Mutations in a minibinder against an actinomycete BFN domain

The target was a BFN domain-containing protein from Actinomycetota, possibly one domain of a longer chain: MNGNQDDVKLMHLEGVRIELSSQKPIVLLREEKGNRYLPIWIGVFEATAIALEMAGVKTPRPMTHDLISSIFKKMGIVAHKIVVDGLIDNTFYATILLEHRGRKYQISSRPSDAIAIAVREKTPIFVSETVLEAASIVIQSLEEEVQKFRDFLNSVEPEDFNK

The starting design was an 82-residue helical minibinder: QSRRQEIVLDAFAIHVLLFAESGKFSSDAFSEIARLMRQYRKAPPDDREARKKIFRRMIDVFKENGGDEEDVEILEQLMDKI

The predicted pose of the binder on its target:
């Protein structure tokens, strides 16, 4: 395989926000060495899995991503990194890089699931330069952050939102 | 500190939204929780007891509107982190 996919940027997980008008969750990744942010529209179940882990809350029964983490621990699987490395028809894709007993595996995933796993496994999160160029926003101040985030949401607002 | 408060409030809002998508939670109850969250944000940042009181009320609204014991336990853990 060619080395063109080596250009990836380390990201910090800022959190999961709900924009009140849309009531839909967005996970926000911030470039560690830069001022680019990648907002990713995600489902509420995956948003809950990310948000509760970030808050340090344990559910009485393990959620799906807790179960995955338990399987990794029991089997001796290590998640080395996740990479948000695809954007096709406004849909983001990620790759989870695993190792088990010296063998390496690449698992295709939704970014939401990959991030929910990464928070539990403390796995570094990366985004490819190609994805950042296509979909990131630049934020210089808190007030600018709020306005640019709202502008982004309005440009991709879903057609329907059930209540 | 301030970041912890944001994480806790976001987790609460998202969990309530998850419950609402199951069809068990009325739009009136959701609106009341949204009002209480705005009230929470206006509370003095150094008055933990005022913030706990509002947070407790949000949990009570959730309980009164069909929230089950398992979900209430999750929300109470969130309150312990404010």
């Amino acid at each position: 395989m060619n080395g063109n996919q080596d250009d990836v940027k380390l990201m910090h997980l800022e959190g999961v926000r709900i924009e009140l008008s849309s009531q839909k969750p967005i996970v926000l990744l911030r470039e560690e060495k830069g001022n680019r942010y990648l907002p990713i529209w995600i489902g509420v179940f995956e948003a809950t899995a990310i948000a509760l882990e970030m808050a340090g809350v344990k559910t009485p029964r393990p959620m799906t991503h807790d179960l995955i983490s338990s399987i990794f621990k029991k089997m001796g699987i290590v998640a080395h990194k996740i990479v948000v490395d695809g954007l096709i028809d406004n849909t983001f894709y990620a790759t989870i890089l695993l190792e088990h007993r010296g063998r390496k595996y690449q698992i295709s995933s939704r970014p939401s699931d990959a991030i929910a796993i990464a928070v539990r496994e403390k796995t570094p999160i990366f985004v490819s330069e190609t994805v950042l160029e296509a979909a990131s926003i630049v934020i210089q101040s808190l007030e600018e952050e709020v306005q640019k985030f709202r502008d982004f949401l309005n440009s991709v607002e879903p057609e329907d939102f059930n209540k | 500190q301030s970041r912890r408060q944001e994480i806790v409030l976001d987790a609460f809002a998202i969990h309530v939204l998850l419950f609402a998508e199951s069809g068990k939670f009325s739009s009136d109850a959701f609106s009341e929780i949204a009002r209480l969250m705005r009230q929470y944000r206006k509370a003095p940042p150094d008055d933990r007891e005022a913030r706990k009181k509002i947070f407790r009320r949000m949990i009570d609204v959730f309980k009164e509107n069909g929230g089950d014991e398992e979900d209430v336990e999750i929300l109470e853990q969130l309150m312990d982190k404010i």

The site centred on a largely nonpolar target helix running from Val44 to Ala55. On one side lay a strand bearing Glu14, Val16 and Arg17, followed by a loop with Ile18 and Gln23, and on the other lay the loop from Gly56 to Arg61. The binder's first helix covered the target helix and strand, while its fourth followed the Gly56 loop. All structures and outcomes here came from prediction, not measurement, so real binding may differ.

The first step, Asp10→Tyr/His15→Tyr/Ile74→Leu in the binder, had a strongly negative predicted effect. Asp10 had formed a salt bridge with target Arg17, His15 had grazed target Thr48 and Leu52, and Ile74 had rested against target Leu52, Thr59 and Pro60. Tyrosine cannot supply aspartate's charge, but the variant could not be placed reliably on the target, so the cause remained uncertain.

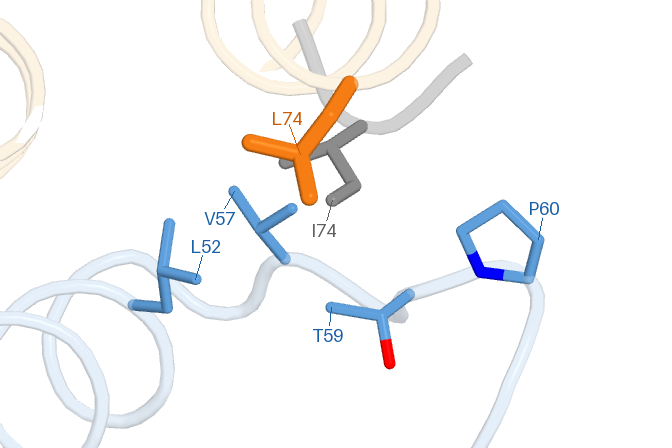
Binder Ile74→Leu beside target Leu52, Val57, Thr59 and Pro60, with the old side chain gray, the new one orange and target residues blue. Dashes in these pictures mark polar contacts in a single prediction; the discussion ignores those that don't recur across predictions.

For Ala11→Gly/Leu17→Ala, the predicted effect was negative. Both mutations shortened side chains on the first helix. Position 11 slackened its contact with target Ala51, position 17 only brushed target Ile18, Gln23 and Val44, and binder Lys81 left target Ala55. Thinner nonpolar packing was a likely cause, and glycine may also have weakened the helix.

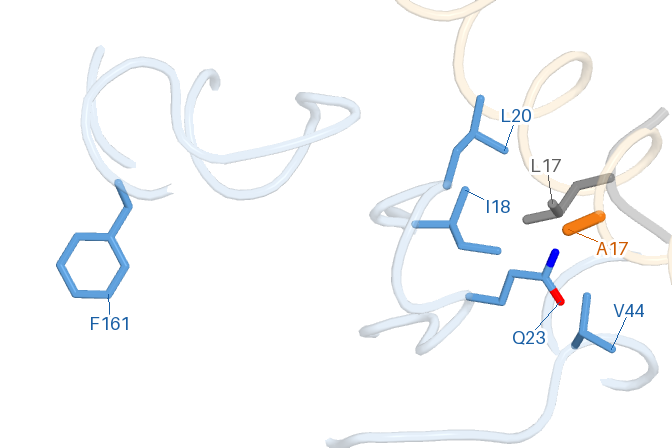
Binder Leu17→Ala near target Ile18, Leu20, Gln23, Val44 and Phe161.

Arg3→Met/Asp10→Pro/Leu78→Phe gave a large negative effect in the prediction, with no dependable arrangement of the complex. Arg3 had paired with target Glu14 and hydrogen-bonded to its backbone, Asp10 had paired with target Arg17, and Leu78 had leaned on target Val57. The step removed both charged partners of the strand and put proline inside a helix, either of which could have been costly.

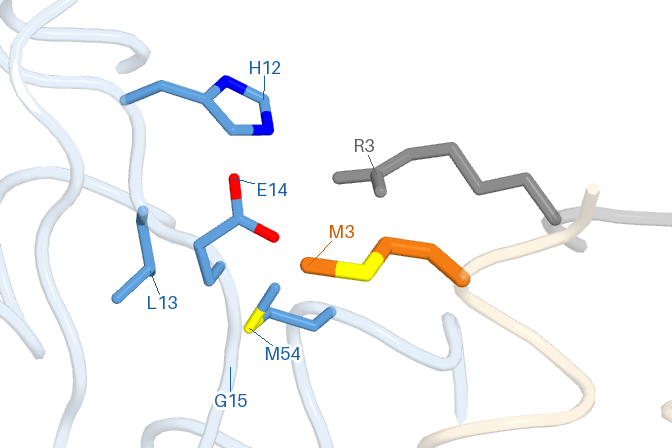
Binder Arg3→Met near target His12, Leu13, Glu14, Gly15 and Met54.

The predicted effect of Leu18→Arg/Ile74→Val was negative. Arginine still reached target Val44, Phe45 and Thr48, but brought a charge to a mostly nonpolar patch. Valine kept target Leu52 and Thr59 while exchanging Pro60 for Val57, and binder Lys81 lost target Ala55. With most contacts surviving, the problem may have been their chemistry.

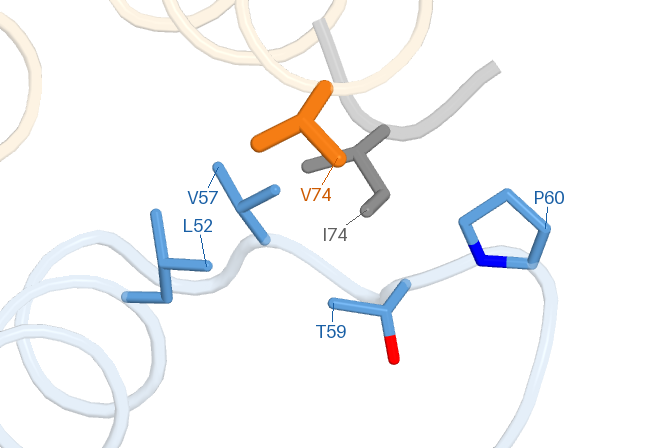
Binder Ile74→Val among target Leu52, Val57, Thr59 and Pro60.

With Glu21→Trp/Gln77→Glu, the predicted effect was sharply negative and the binder's position became uncertain. Glu21 had lain against target Val44, where a large indole may not have fitted. Gln77 had touched target Val57 and hydrogen-bonded to the backbone of target Lys58, and glutamate lacks its amide hydrogen-bond donor.

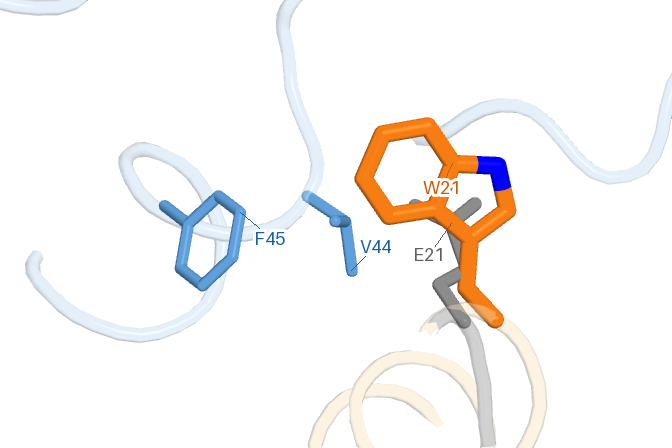
Binder Glu21→Trp beside target Val44 and Phe45.

Ile7→Val/Glu70→Ile/Lys81→Glu had a heavily negative predicted effect. Ile7 had covered target Met54 and Ala55, Glu70 had met target Pro60 and paired with Arg61, and Lys81 had stretched along target Ala55 to Val57. The step trimmed a nonpolar side chain, removed a salt-bridge partner and reversed a charge. No trustworthy complex emerged to show which mattered most.

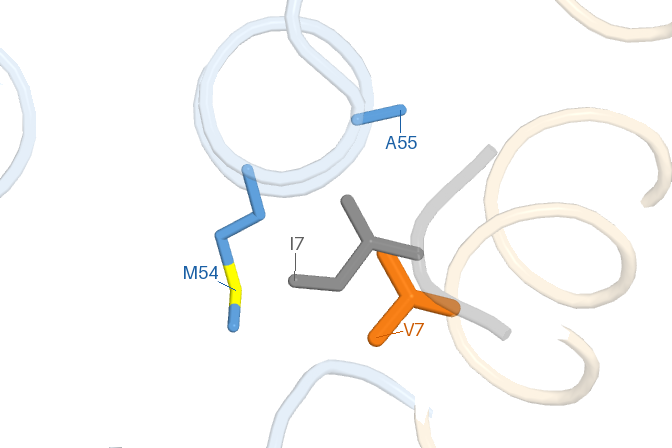
Binder Ile7→Val beside target Met54 and Ala55.

The prediction for Ile14→Met/Leu18→Ile was strongly negative, leaving the binding mode unresolved. Ile14 had nestled among target Val16, Ile18, Ala47 and Thr48, and Leu18, a turn further along, against target Val44, Phe45 and Thr48. Both replacements were hydrophobic, which suggested that shape mattered at one or both positions.

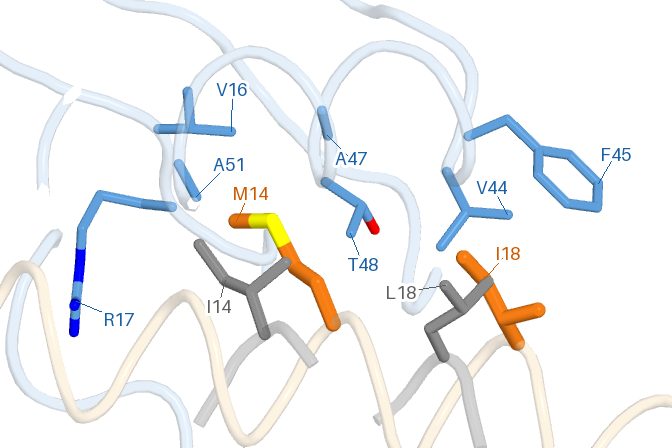
Binder Ile14→Met/Leu18→Ile with target Val16, Arg17, Val44, Phe45, Ala47, Thr48 and Ala51.

A large negative predicted effect followed Ala11→Val/Lys81→Leu, and no reliable placement was found. Ala11 had faced target Ala51, and two facing alanines usually leave little room for a branched side chain. Leucine may also have been a poor substitute for the long, flexible lysine along target Ala55 to Val57.

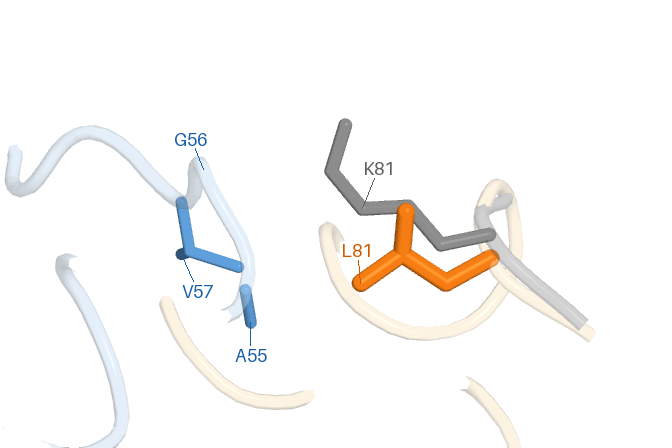
Binder Lys81→Leu beside target Ala55, Gly56 and Val57.

His15→Phe/Ala20→Tyr/Glu21→Gln had a strongly positive predicted effect and became the best design so far. Where Glu21 had only lain against target Val44, glutamine hydrogen-bonded to the backbone of target Gln23, plausibly because its amide can donate as well as accept. Tyr20 brushed Gln23, which alanine had not reached, and Phe15 kept only the histidine's light contact with target Thr48. Binder Glu73 gained target Pro60, while binder Leu18 and Ile74 lost target Thr48 and Pro60, respectively. The new bond was an attractive explanation, but the three mutations were not tested separately.

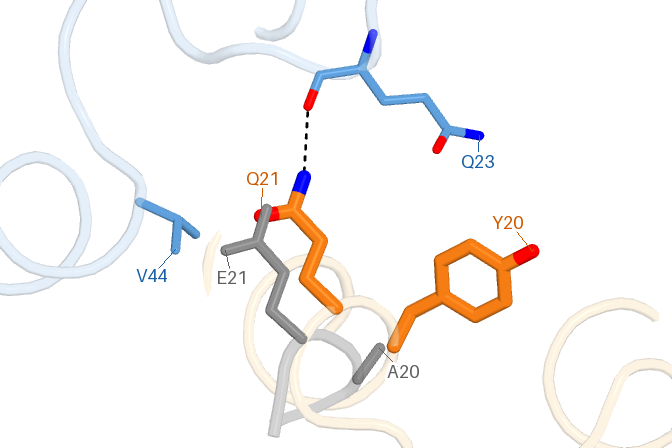
Binder Glu21→Gln and Ala20→Tyr near target Gln23 and Val44.

On that new background, Gln1→Trp/Gln77→Ile had a negative predicted effect. Position 1 made no lasting target contact with either side chain. Isoleucine at 77 retained target Val57 but lost target Lys58 and its backbone hydrogen bond, and binder Ile74 shifted from target Val57 to Pro60. The missing bond was the most visible candidate for the decline.

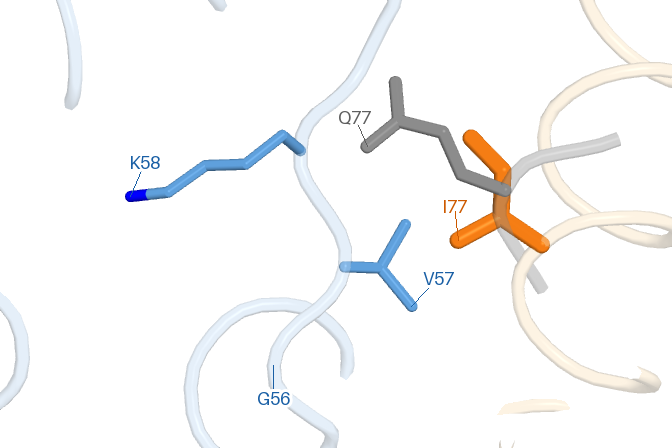
Binder Gln77→Ile beside target Gly56, Val57 and Lys58.

Leu18→Met/Tyr20→Trp/Leu78→Ala was negative in the prediction. Methionine added target Thr48 to the leucine's Val44 and Phe45, and tryptophan spread across target Gln23, Phe161 and Asn162. Alanine at 78, however, hardly reached target Val57. Nearby, binder Ile74 traded target Val57 for Pro60, binder Glu73 lost Pro60, and binder Lys81 lost target Ala55. A looser fourth helix may have outweighed the additions on the first.

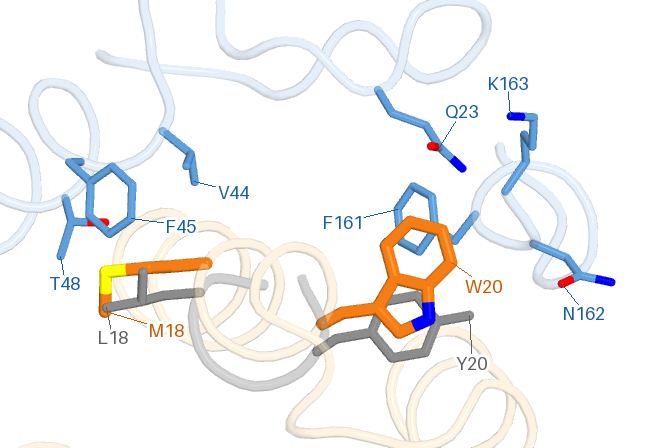
Binder Leu18→Met and Tyr20→Trp with target Gln23, Val44, Phe45, Thr48, Phe161, Asn162 and Lys163.

The predicted effect of Asp10→Gly/Ala13→Lys/Phe15→Arg was severely negative, with no credible docking. Ala13 and Phe15 had only skimmed target Ile18 and Thr48, respectively, whereas Asp10 had paired with target Arg17. Removing that acid while adding positive charges could have turned attraction into repulsion, and glycine is a poor helix former.

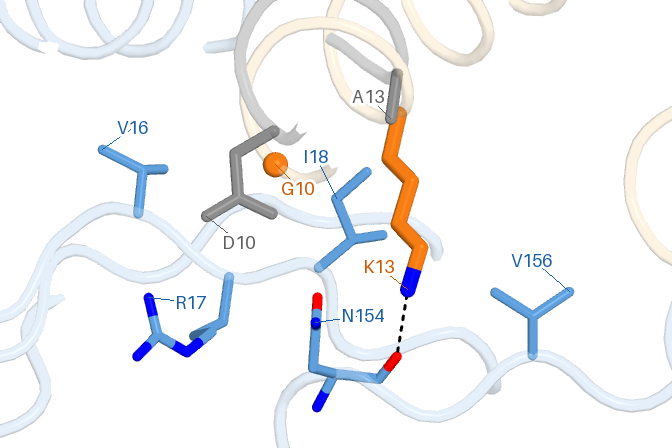
Binder Ala13→Lys and Asp10→Gly near target Val16, Arg17, Ile18, Asn154 and Val156.

For Ile7→Lys/Ile14→Leu, the prediction showed a large negative effect. Lysine lost target Ala55 and only grazed Met54. Leucine kept target Val16, Ile18 and Ala47 but exchanged Thr48 for Pro25. Binder Arg3 and Gln21 lost their hydrogen bonds to target His12 and Gln23, and binder Leu17 left target Pro25. Losses at both ends suggested that the whole first helix sat less well.

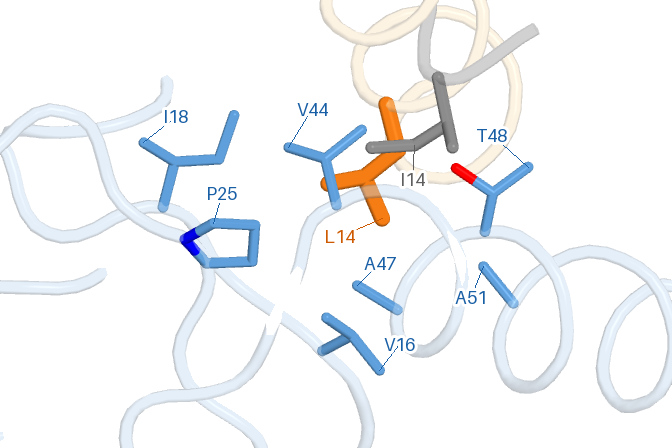
Binder Ile14→Leu among target Val16, Ile18, Pro25, Val44, Ala47, Thr48 and Ala51.

Glu6→Gln/Asp68→Arg had a positive predicted effect and was carried forward as the best design so far. Neither position, one on the first helix and one in a loop, steadily touched the target before or after. Binder Leu18 regained target Thr48, and binder Ile74 took over target Pro60 from binder Glu73. The reduced negative charge may have suited an acidic target, but direct contacts did not explain the gain.

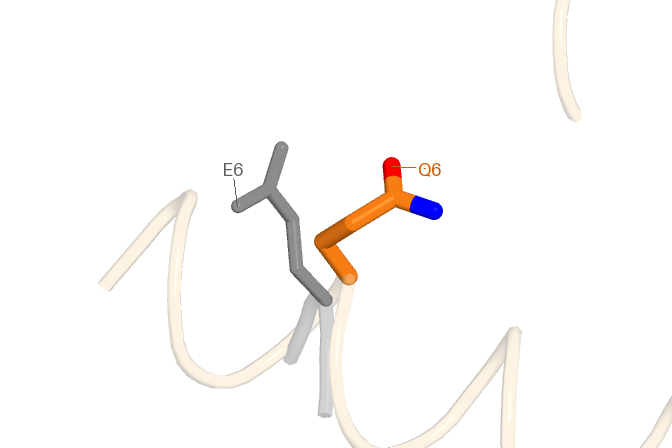
Binder Glu6→Gln, with no target residue close enough to be drawn.

Phe30→Tyr/Met37→Leu was essentially neutral in the prediction and was not kept. On the second helix, Phe30 had rested against target Leu20. Tyrosine preserved that contact, hydrogen-bonded to the Leu20 backbone and reached target Gln23, while Leu37 newly met Leu20. Binder Gln21 lost its bond to target Gln23, so gains and losses may have cancelled.

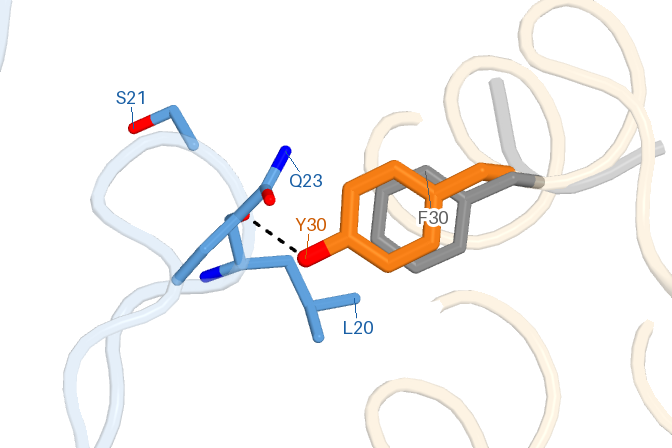
Binder Phe30→Tyr beside target Leu20, Ser21 and Gln23.

Ala29→Gly/Phe30→Tyr made no appreciable predicted difference and was set aside. Position 29 stayed clear of the target. This time the tyrosine only brushed target Leu20 and Gln23, without a hydrogen bond, suggesting that its hydroxyl was not a dependable anchor.

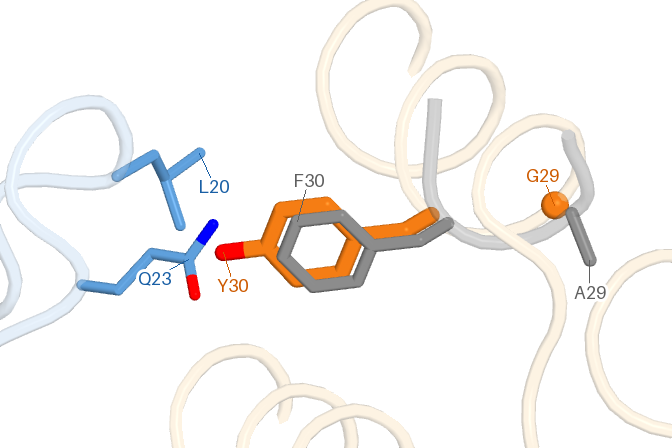
Binder Phe30→Tyr and Ala29→Gly near target Leu20 and Gln23.

With Ala11→Phe/Ala34→Leu/Lys81→Tyr, the predicted effect was strongly negative and the complex was poorly defined. Ala34 had made no steady target contact. Phenylalanine probably crowded the space opposite target Ala51, though replacing the lysine along target Ala55 to Val57 with a rigid ring could also have contributed.

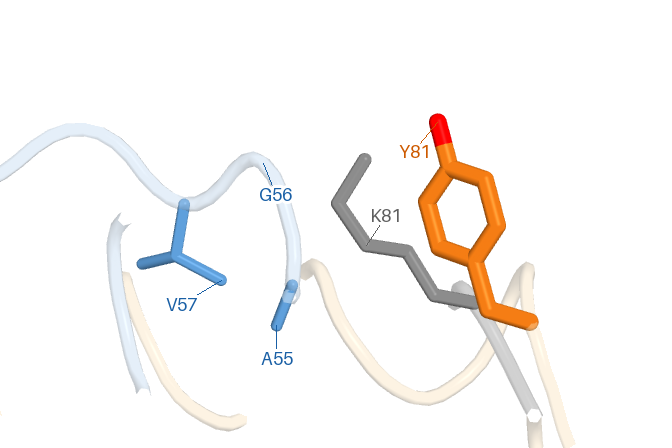
Binder Lys81→Tyr beside target Ala55, Gly56 and Val57, with the variant laid onto the earlier design's pose.

The predicted effect of Arg3→His/Ala13→Leu/Phe30→Asn was about neutral, and the mutations were not adopted. Histidine gave up the arginine's salt bridge to target Glu14 and bond to target His12, but bonded to the Glu14 backbone and avoided the like-charge approach to target Arg17. Leu13 settled against target Ile18 as binder Ile14 left it. Asn30 lost target Leu20, which binder Arg41 picked up. Binder Phe15 pressed closer to target Thr48 and Leu52, while binder Lys81 lost target Ala55 and Gly56. These exchanges appeared to balance.

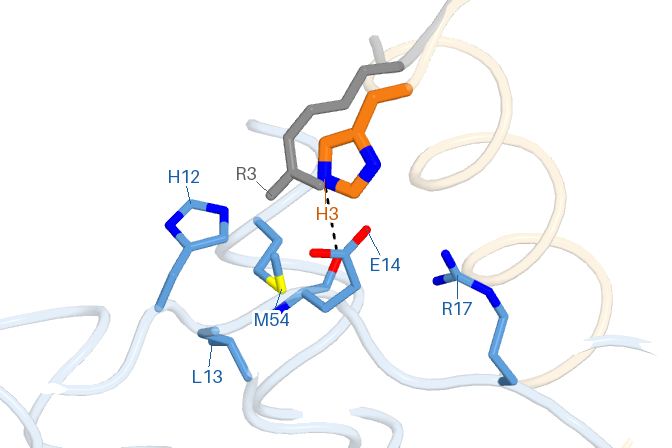
Binder Arg3→His near target His12, Leu13, Glu14, Arg17 and Met54.

The best design overall carried Glu6→Gln/His15→Phe/Ala20→Tyr/Glu21→Gln/Asp68→Arg, with a confidently modelled interface and a large positive predicted effect relative to the start: QSRRQQIVLDAFAIFVLLFYQSGKFSSDAFSEIARLMRQYRKAPPDDREARKKIFRRMIDVFKENGGREEDVEILEQLMDKI

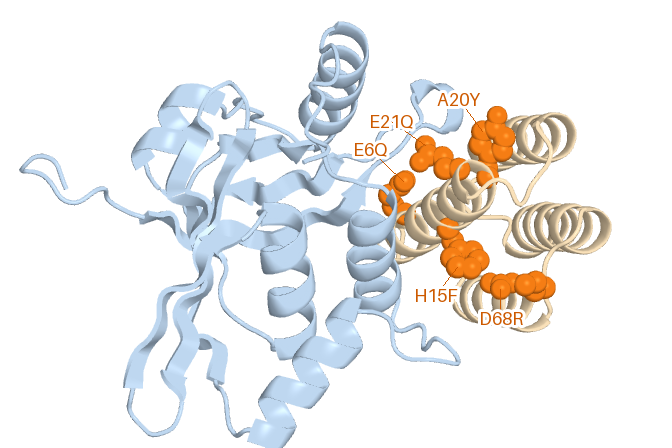
The whole final complex, with the target pale blue, the binder pale orange and side chains that differ from the start as orange spheres.

For this target, the predictions favored a closely fitted nonpolar face on the binder's first helix: Ile7 over target Met54 and Ala55, a small Ala11 opposite target Ala51, Ile14 between the target's strand and helix, and Leu17 and Leu18 around target Val44. On the fourth helix, they favored Ile74 and Leu78 against target Leu52 and the Val57 loop, with Lys81 lying alongside. Around this core, the preferred pattern had binder acids at 10 and 70 facing target Arg17 and Arg61, and binder glutamines at 21 and 77 bonding to the backbone of target Gln23 and Lys58. Phe15, Tyr20 and a less acidic binder surface accompanied the gains, while binder positions 3 and 30 tolerated some substitutions.

The predictions argued against shrinking, reshaping or charging the core side chains, enlarging position 11, losing the acid at 10, and putting proline or glycine in the first helix. Because every step combined mutations, these preferences are inferences from recurring patterns, and no single residue's contribution was isolated.